Interviewer: The target is a response regulator from Pseudomonadota, possibly just one domain of it: MNTKARATVAVVDDDLVVLESVSDLLESAGYAALTFSSANALLRGEALQAIDCLISDICMPGLDGWEVMALAHQQRPLLPIILFTADDQAARMTRSMPLARDVHALFRKPFDAQALLSAIADALEPRR

The starting design is a 76-residue minibinder: SLSPSKRRLIEALRRNGFEVVKLKRAKLAGRYYIVVRDRNGREQVGPIASRNFDLSEEEIERIIREFKEAAEEEAQ

Structure prediction before any mutation:
């Protein structure tokens, strides 16, 4: 189907089943999904300049999601970033951290499909 | 024509208030993800750890607990 996408969203997670589940959801909502199984795959290419929103897992080998956010914001300071965590206790602690102000939304796995799509739509609204 | 392990998970989820909406084998991972509808009508998405869907009772109980915790957090 050659339908124009609502926006382009990158997803970074070393768990391939998570990548496919989020990609399927994004595409069902009309977004173009770019998936990356490592932070380096995202950061070494040119995708960062082409995307409208970034979703990253926090716990990954190599660069973690906090490091991905910091590096992405060096190039794209206003890029909305959504983070995933596997642990709801860590999610609560993460929300209290000073860096949490740079995170558009934080989710755990399993995740609420409608809440994720709503967070993405909110992130893409013009600021003014 | 569901495998016995898939039927066990689906029935256990149903007994705990979750309707299975989708169960899909991810092409690249060779594992499944599942979409369930909770008691509030919201869809929860989660990966299934087992590659061939050969789940023990303990794994099924853990999956159910994870969905219960996710549903309770969103309800609050």
């Amino acid at each position: 189907m050659n339908t124009k996408a609502r926006a382009t969203v990158a997803v970074v997670d070393d768990d391939l089943v998570v990548l496919e589940s989020v990609s399927d959801l994004l595409e069902s909502a009309g977004y173009a999904a770019l998936t990356f199984s490592s932070a380096n795959a995202l950061l070494r290419g040119e995708a960062l300049q082409a995307i409208d929103c970034l979703i990253s897992d926090i716990c990954m080998p190599g660069l973690d999601g906090w490091e991905v956010m910091a590096l992405a914001h060096q190039q794209r300071p206003l890029l909305p970033i959504i983070l995933f965590t596997a642990d709801d206790q860590a999610a609560r602690m993460t929300r209290s951290m000073p860096l949490a102000r740079d995170v558009h939304a934080l989710f755990r796995k399993p995740f609420d499909a409608q809440a994720l799509l709503s967070a993405i739509a909110d992130a893409l609204e013009p600021r003014r | 024509s569901l495998s016995p392990s898939k039927r066990r998970l689906i029935e256990a989820l149903r007994r705990n208030g979750f309707e299975v909406v989708k169960l899909k084998r991810a092409k690249l991972a060779g594992r499944y993800y599942i979409v369930v509808r909770d008691r509030n009508g919201r869809e929860q998405v989660g990966p299934i750890a087992s590659r061939n869907f050969d789940l023990s009772e303990e794994e099924i109980e853990r999956i159910i607990r994870e969905f219960k915790e996710a549903a309770e957090e969103e309800a609050q």

Where do they meet?

Designer: All structures and binding effects here are computed predictions, not measurements. The binder's third strand makes backbone hydrogen bonds with target F111 and A113, and its second helix lies over target P110. Binder K24, R31, Y33 and neighboring loop residues cover the target's stretch from D15 to D24, where acidic side chains flank V17.

Interviewer: Call the best design so far the parent. What happens with A29V and E73K?

Designer: The pair is predicted to diminish binding, so the parent stays. Binder A29 rests against target L16 and V17, while E73, in the second helix, forms a salt bridge with target R108. Reversing that charge could be costly, but the variant has no reliable pose to show which replacement matters.

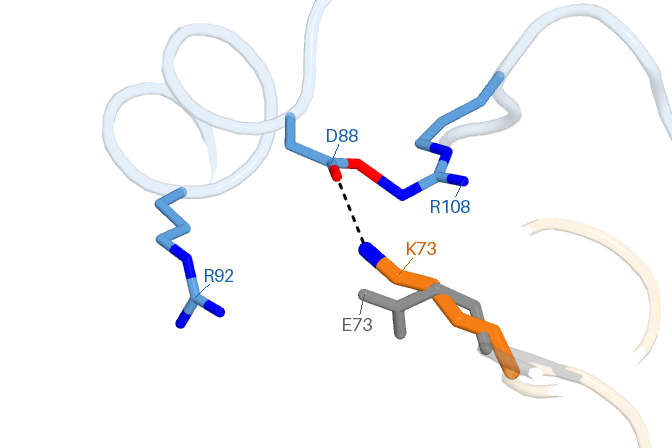
Binder E73K near target D88, R92 and R108, with the old side chain gray, the new one orange and target residues blue. Only one of the repeated predictions is pictured each time, with dashes for its possible hydrogen bonds; only those that persist from model to model count as bonds in the text.

Interviewer: What about V45I, in the third strand?

Designer: It is predicted to boost binding greatly, and becomes the parent. Valine already touches target F111 and makes a backbone hydrogen bond with it. Isoleucine keeps both interactions and also reaches target L25 and A113. Its extra carbon probably fills this hydrophobic patch better, while its branched shape still suits a strand.

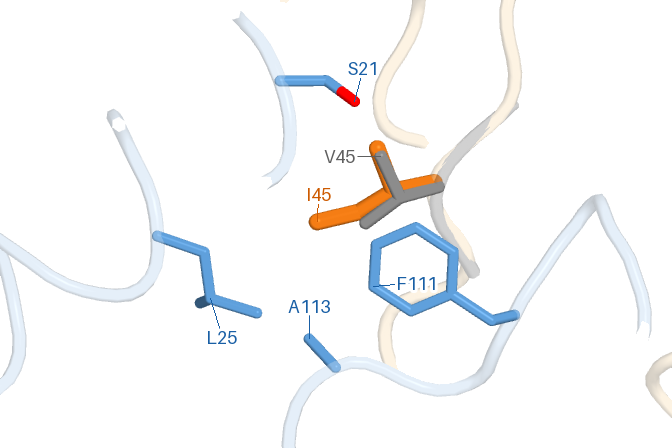
Binder V45I with target S21, L25, F111 and A113.

Interviewer: And R31T, Y33Q and E69L together?

Designer: They are predicted to diminish binding sharply, and are dropped. In the parent, R31 pairs with target D15, E69 pairs with target R108, and Y33 lies along the target helix, hydrogen-bonding to its D24. The variant cannot be placed confidently. Removing two charges and an aromatic ring plausibly strips away too much support.

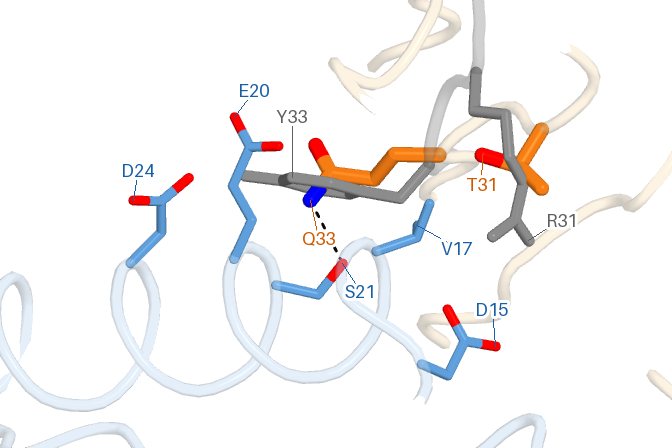
Binder Y33Q and R31T with target D15, V17, E20, S21 and D24.

Interviewer: How does G46A with E69D fare?

Designer: Predicted binding is about the same, and the parent stays. Alanine in the third strand settles against target P110, which glycine only grazes, but the shorter aspartate loses the salt bridge to target R108. A gain and a loss may cancel, or neither may matter much.

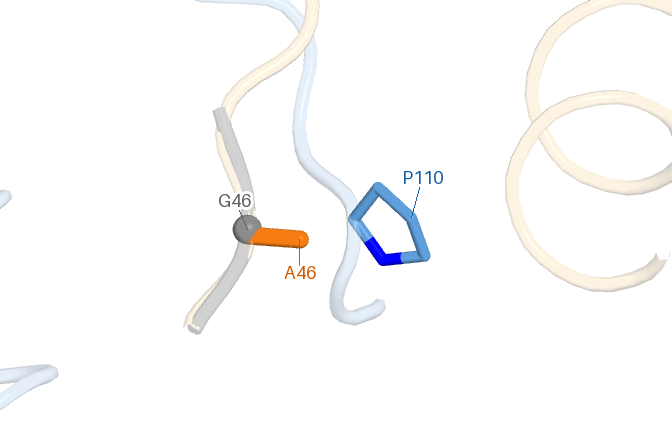
Binder G46A with target P110.

Interviewer: What comes of A26N and E73P?

Designer: This trial is predicted to diminish binding and is set aside. Binder position 26 trades packing against target V17 and E20 for a hydrogen bond to E20, while binder K27 loses its backbone bond to that glutamate. Proline removes the salt bridge to target R108 and may disturb the binder's helix. New contacts from binder K24 and Q44 apparently do not compensate.

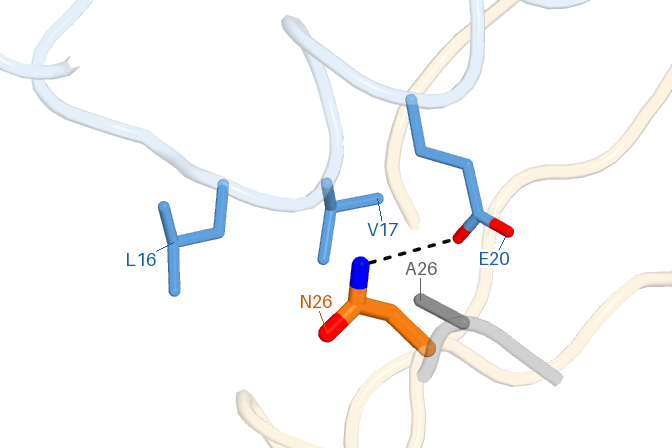
Binder A26N with target L16, V17 and E20.

Interviewer: And K6Q, in the first helix?

Designer: Binding is expected to be essentially unchanged, so the parent remains. Neither lysine nor glutamine makes lasting contact with the target from there.

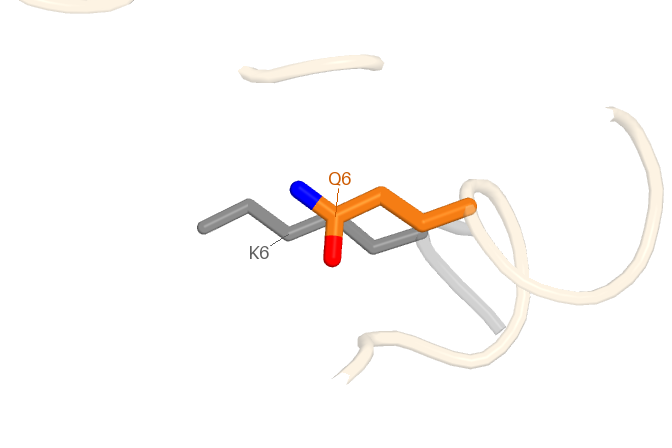
Binder K6Q, with no target residue near enough to draw.

Interviewer: What do R31K and R42K do?

Designer: Together they are predicted to diminish binding severely, so both arginines stay. R31, in a binder loop, pairs with target D15 and leans on V17; R42, in the third strand, pairs with target D112. No dependable pose emerges with the lysines. They preserve charge, so arginine's reach or its flat hydrogen-bonding group may matter at one or both positions.

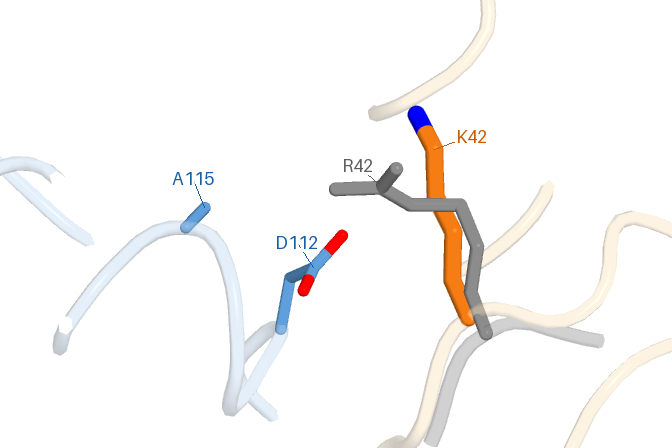
Binder R42K with target D112 and A115.

Interviewer: How about R62E, in the second helix?

Designer: That replacement is predicted to diminish binding and is not kept. Neither side chain touches the target consistently, so the contacts do not explain the result.

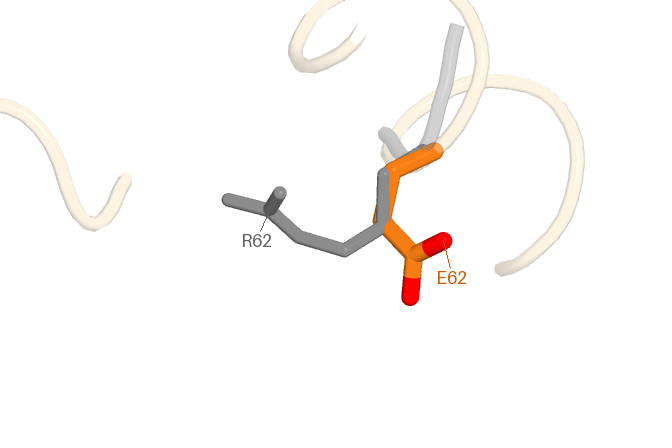
Binder R62E, with no target residue near enough to draw.

Interviewer: What happens with G46Q?

Designer: Glutamine is predicted to diminish binding, leaving the parent in place. It makes fuller contact with target P110 than glycine does, but neighboring binder I45 loses touch with target L25. A long side chain here may shift the strand away from the hydrophobic patch.

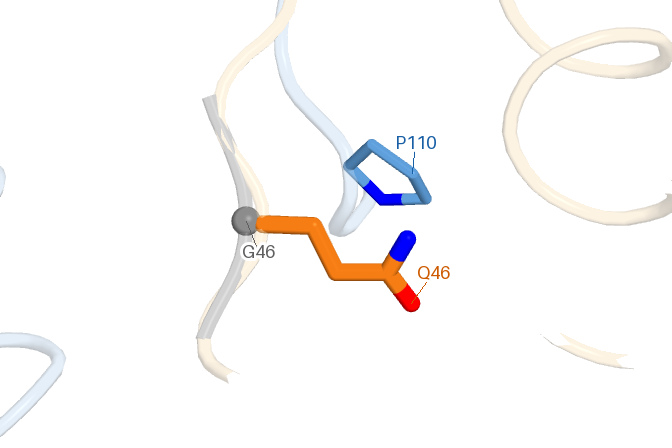
Binder G46Q with target P110.

Interviewer: And Q44W with E66D?

Designer: These are predicted to boost binding, and both enter the parent. In the third strand, glutamine touches target D112 and hydrogen-bonds to its backbone. Tryptophan gives up that bond but covers both F111 and D112 of the target. Binder position 66 meets target P110 either way. The broad ring is a plausible source of the gain, though no trial separates the two replacements.

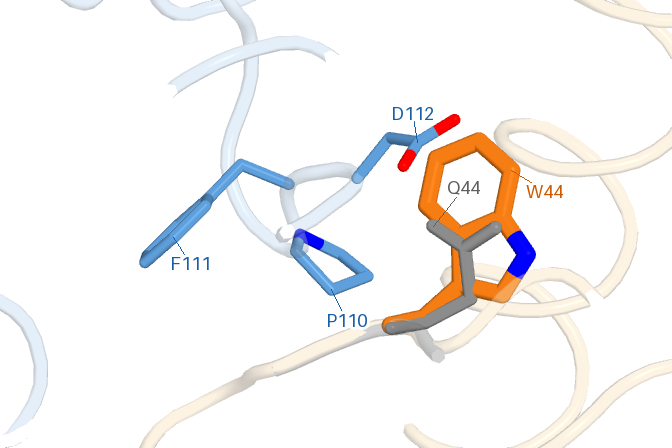
Binder Q44W with target P110, F111 and D112.

Interviewer: What does L28R do?

Designer: It leaves predicted binding about level and is not carried forward. Leucine in this binder loop only brushes target E20, and arginine only brushes target L16 and E20. A positive charge near an acid does not guarantee a salt bridge.

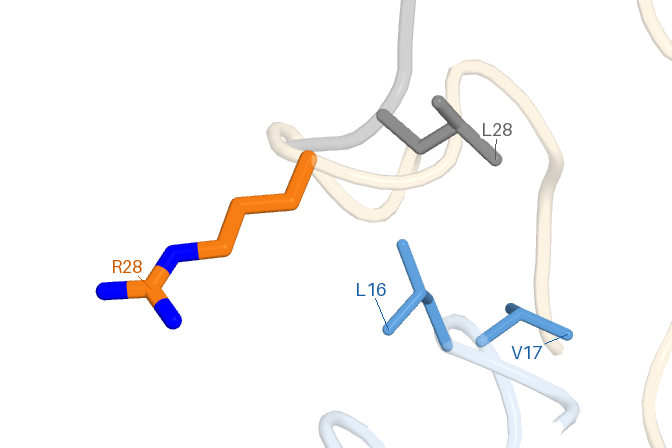
Binder L28R with target L16 and V17.

Interviewer: How do A26V, Y33N and I45F fare?

Designer: The combination is predicted to diminish binding greatly, and the parent stands. Its A26 touches target V17, its Y33 spans target E20, S21 and D24, and its I45 sits among target L25, F111 and A113. Asparagine may be too small to replace the ring, or phenylalanine too bulky for the patch, but the variant's placement is too uncertain to tell.

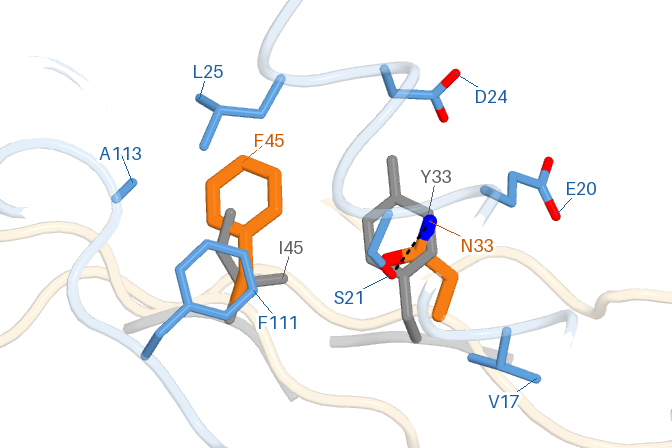
Binder I45F and Y33N with target V17, E20, S21, D24, L25, F111 and A113.

Interviewer: What about A26M, N40D and I45V?

Designer: They too are predicted to diminish binding steeply, and are discarded. There is no trustworthy pose, but returning to valine undoes the earlier gain at binder position 45, making it a likely contributor. Methionine might also crowd target V17, where alanine fits. Binder N40 has no stable contact to lose.

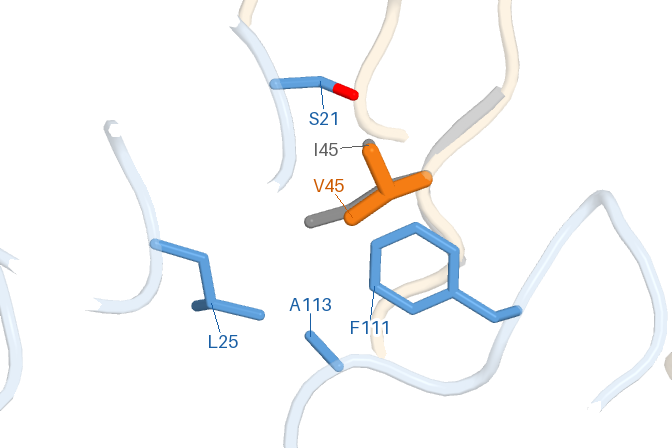
Binder I45V with target S21, L25, F111 and A113.

Interviewer: And Y32I, Y33W and D66S?

Designer: This set is predicted to diminish binding by a wide margin, so none is kept. In the parent's second strand, Y32 hardly reaches target V17, while Y33 hydrogen-bonds to target D24. Binder D66 rests on target P110. Tryptophan lacks tyrosine's hydroxyl, so an aromatic ring alone may not suffice, though three changes and no confident placement leave the cause open.

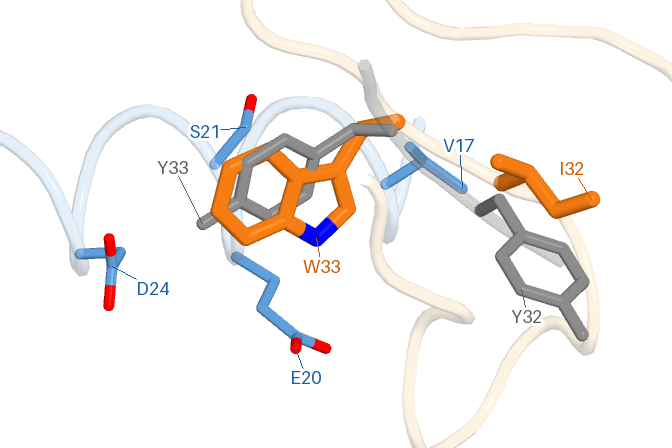
Binder Y33W and Y32I with target V17, E20, S21 and D24.

Interviewer: What comes of A26F, K27A and E73D?

Designer: The three are predicted to diminish binding strongly, and the parent holds. Phenylalanine extends alanine's contact with target V17 to L16 and E20, but binder position 27 loses its backbone hydrogen bond to E20. Since alanine has the same backbone, the loop has probably moved. Binder D73 keeps the salt bridge to target R108 but sits near target D88, which may repel it.

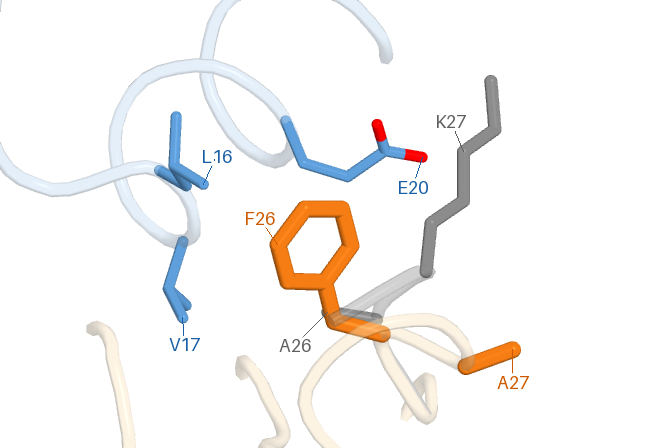
Binder A26F and K27A with target L16, V17 and E20.

Interviewer: How about P47L with A70Y?

Designer: That pair is predicted to diminish binding heavily and is dropped. Leucine in the third strand touches target V17 and V18, as proline does. Tyrosine in the second helix spreads over target R108, K109 and P110, whereas alanine only skims P110. The added contacts do not explain the decline; lost proline rigidity or crowding by tyrosine might.

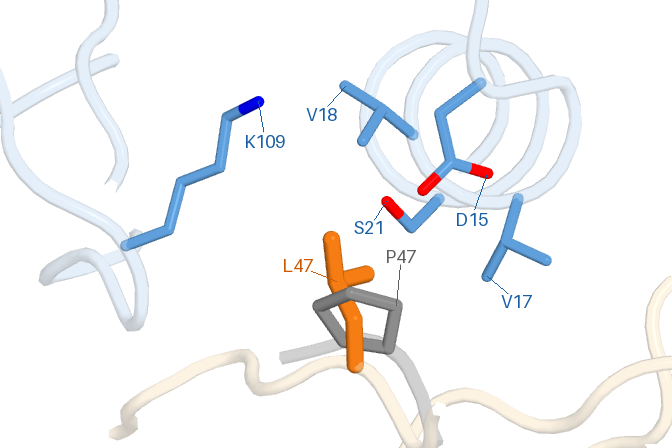
Binder P47L with target D15, V17, V18, S21 and K109.

Interviewer: What do K6Q, N40S and G46S do?

Designer: They are predicted to boost binding, and all join the parent. Binder positions 6 and 40 make no lasting target contact before or after. S46 sits against target P110, which glycine scarcely meets, and binder W44 now reaches that proline too. Serine may be small enough to add contact without displacing the strand. K6Q alone makes little predicted difference in an earlier parent, but nothing isolates either serine.

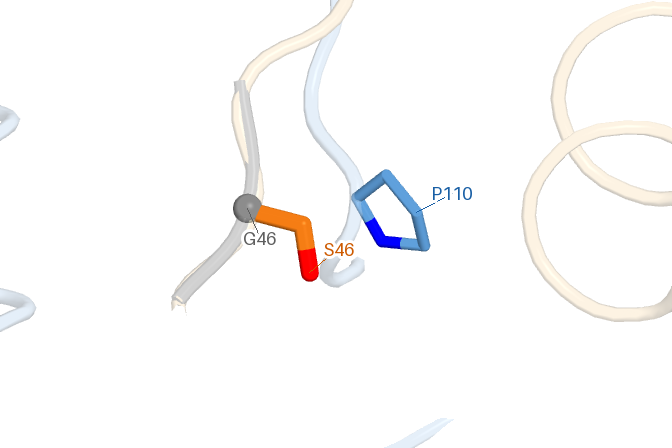
Binder G46S with target P110.

Interviewer: And R25K, Y32L and I45E?

Designer: This trial is predicted to diminish binding sharply, so the parent is retained. Binder positions 25 and 32 still only graze the target. Glutamate keeps the interactions with target F111 and adds a hydrogen bond to S21, but loses target L25 and A113. Placing a charge in that hydrophobic patch is the likeliest cost, despite a new contact between binder L28 and target L16.

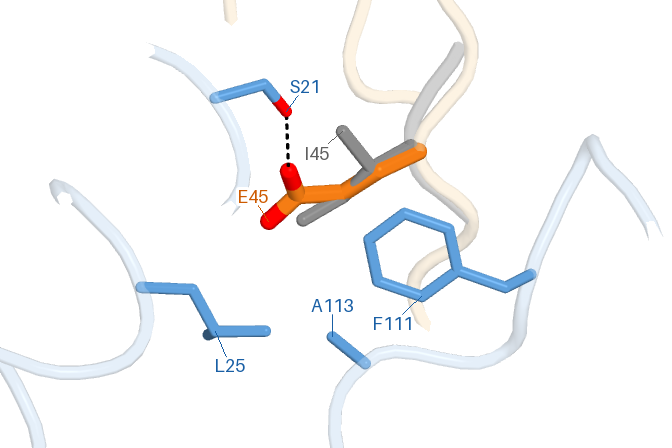
Binder I45E with target S21, L25, F111 and A113.

Interviewer: Which design is best overall?

Designer: The one carrying K6Q, N40S, Q44W, V45I, G46S and E66D, which together are predicted to boost binding greatly over the start, with a confidently modelled interface: SLSPSQRRLIEALRRNGFEVVKLKRAKLAGRYYIVVRDRSGREWISPIASRNFDLSEEEIERIIRDFKEAAEEEAQ

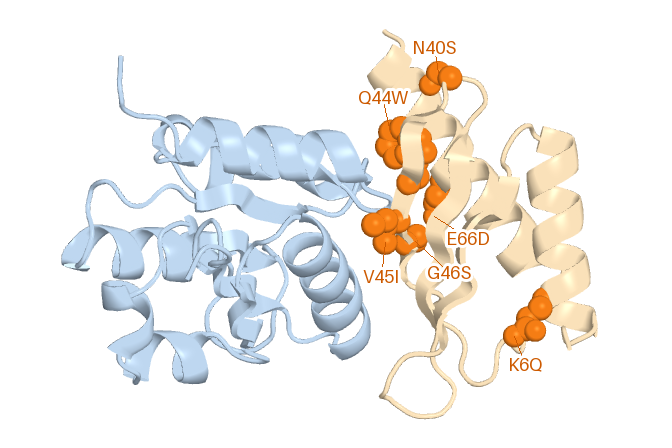
The whole final complex, with the target pale blue, the binder pale orange and side chains that differ from the start as orange spheres.

Interviewer: So what does this target want from a binder?

Designer: The predictions favor a strand whose backbone pairs with target F111 and A113, through binder positions 45 and 43. The clearest preference is isoleucine at 45, reaching target L25, F111 and A113. Around it, they favor tryptophan at 44 and a small serine at 46 against target P110, although both arrive alongside other replacements. Proline at 47 covers target V17 and V18.

On the target's acidic side, they favor keeping binder K24 against E20 and D24, arginine at 31 against D15, and tyrosine at 33 for its packing and its bond to D24. The intervening binder loop does best with a small alanine at 26 and the backbone bond from K27 intact. In the second helix, binder D66 and F67 rest on target P110, and E73 pairs with target R108.

The predictions disfavor valine at 45, glutamine at 46 and glutamate at 62. With less certainty, because the replacements come in groups, they also argue against an aromatic or acidic residue at 45, added bulk at 26 or 70, replacing Y33 or P47, and exchanging the arginines at 31 and 42 for lysine. Extra contacts seem to help most when the existing packing and backbone bonds between the chains are largely preserved.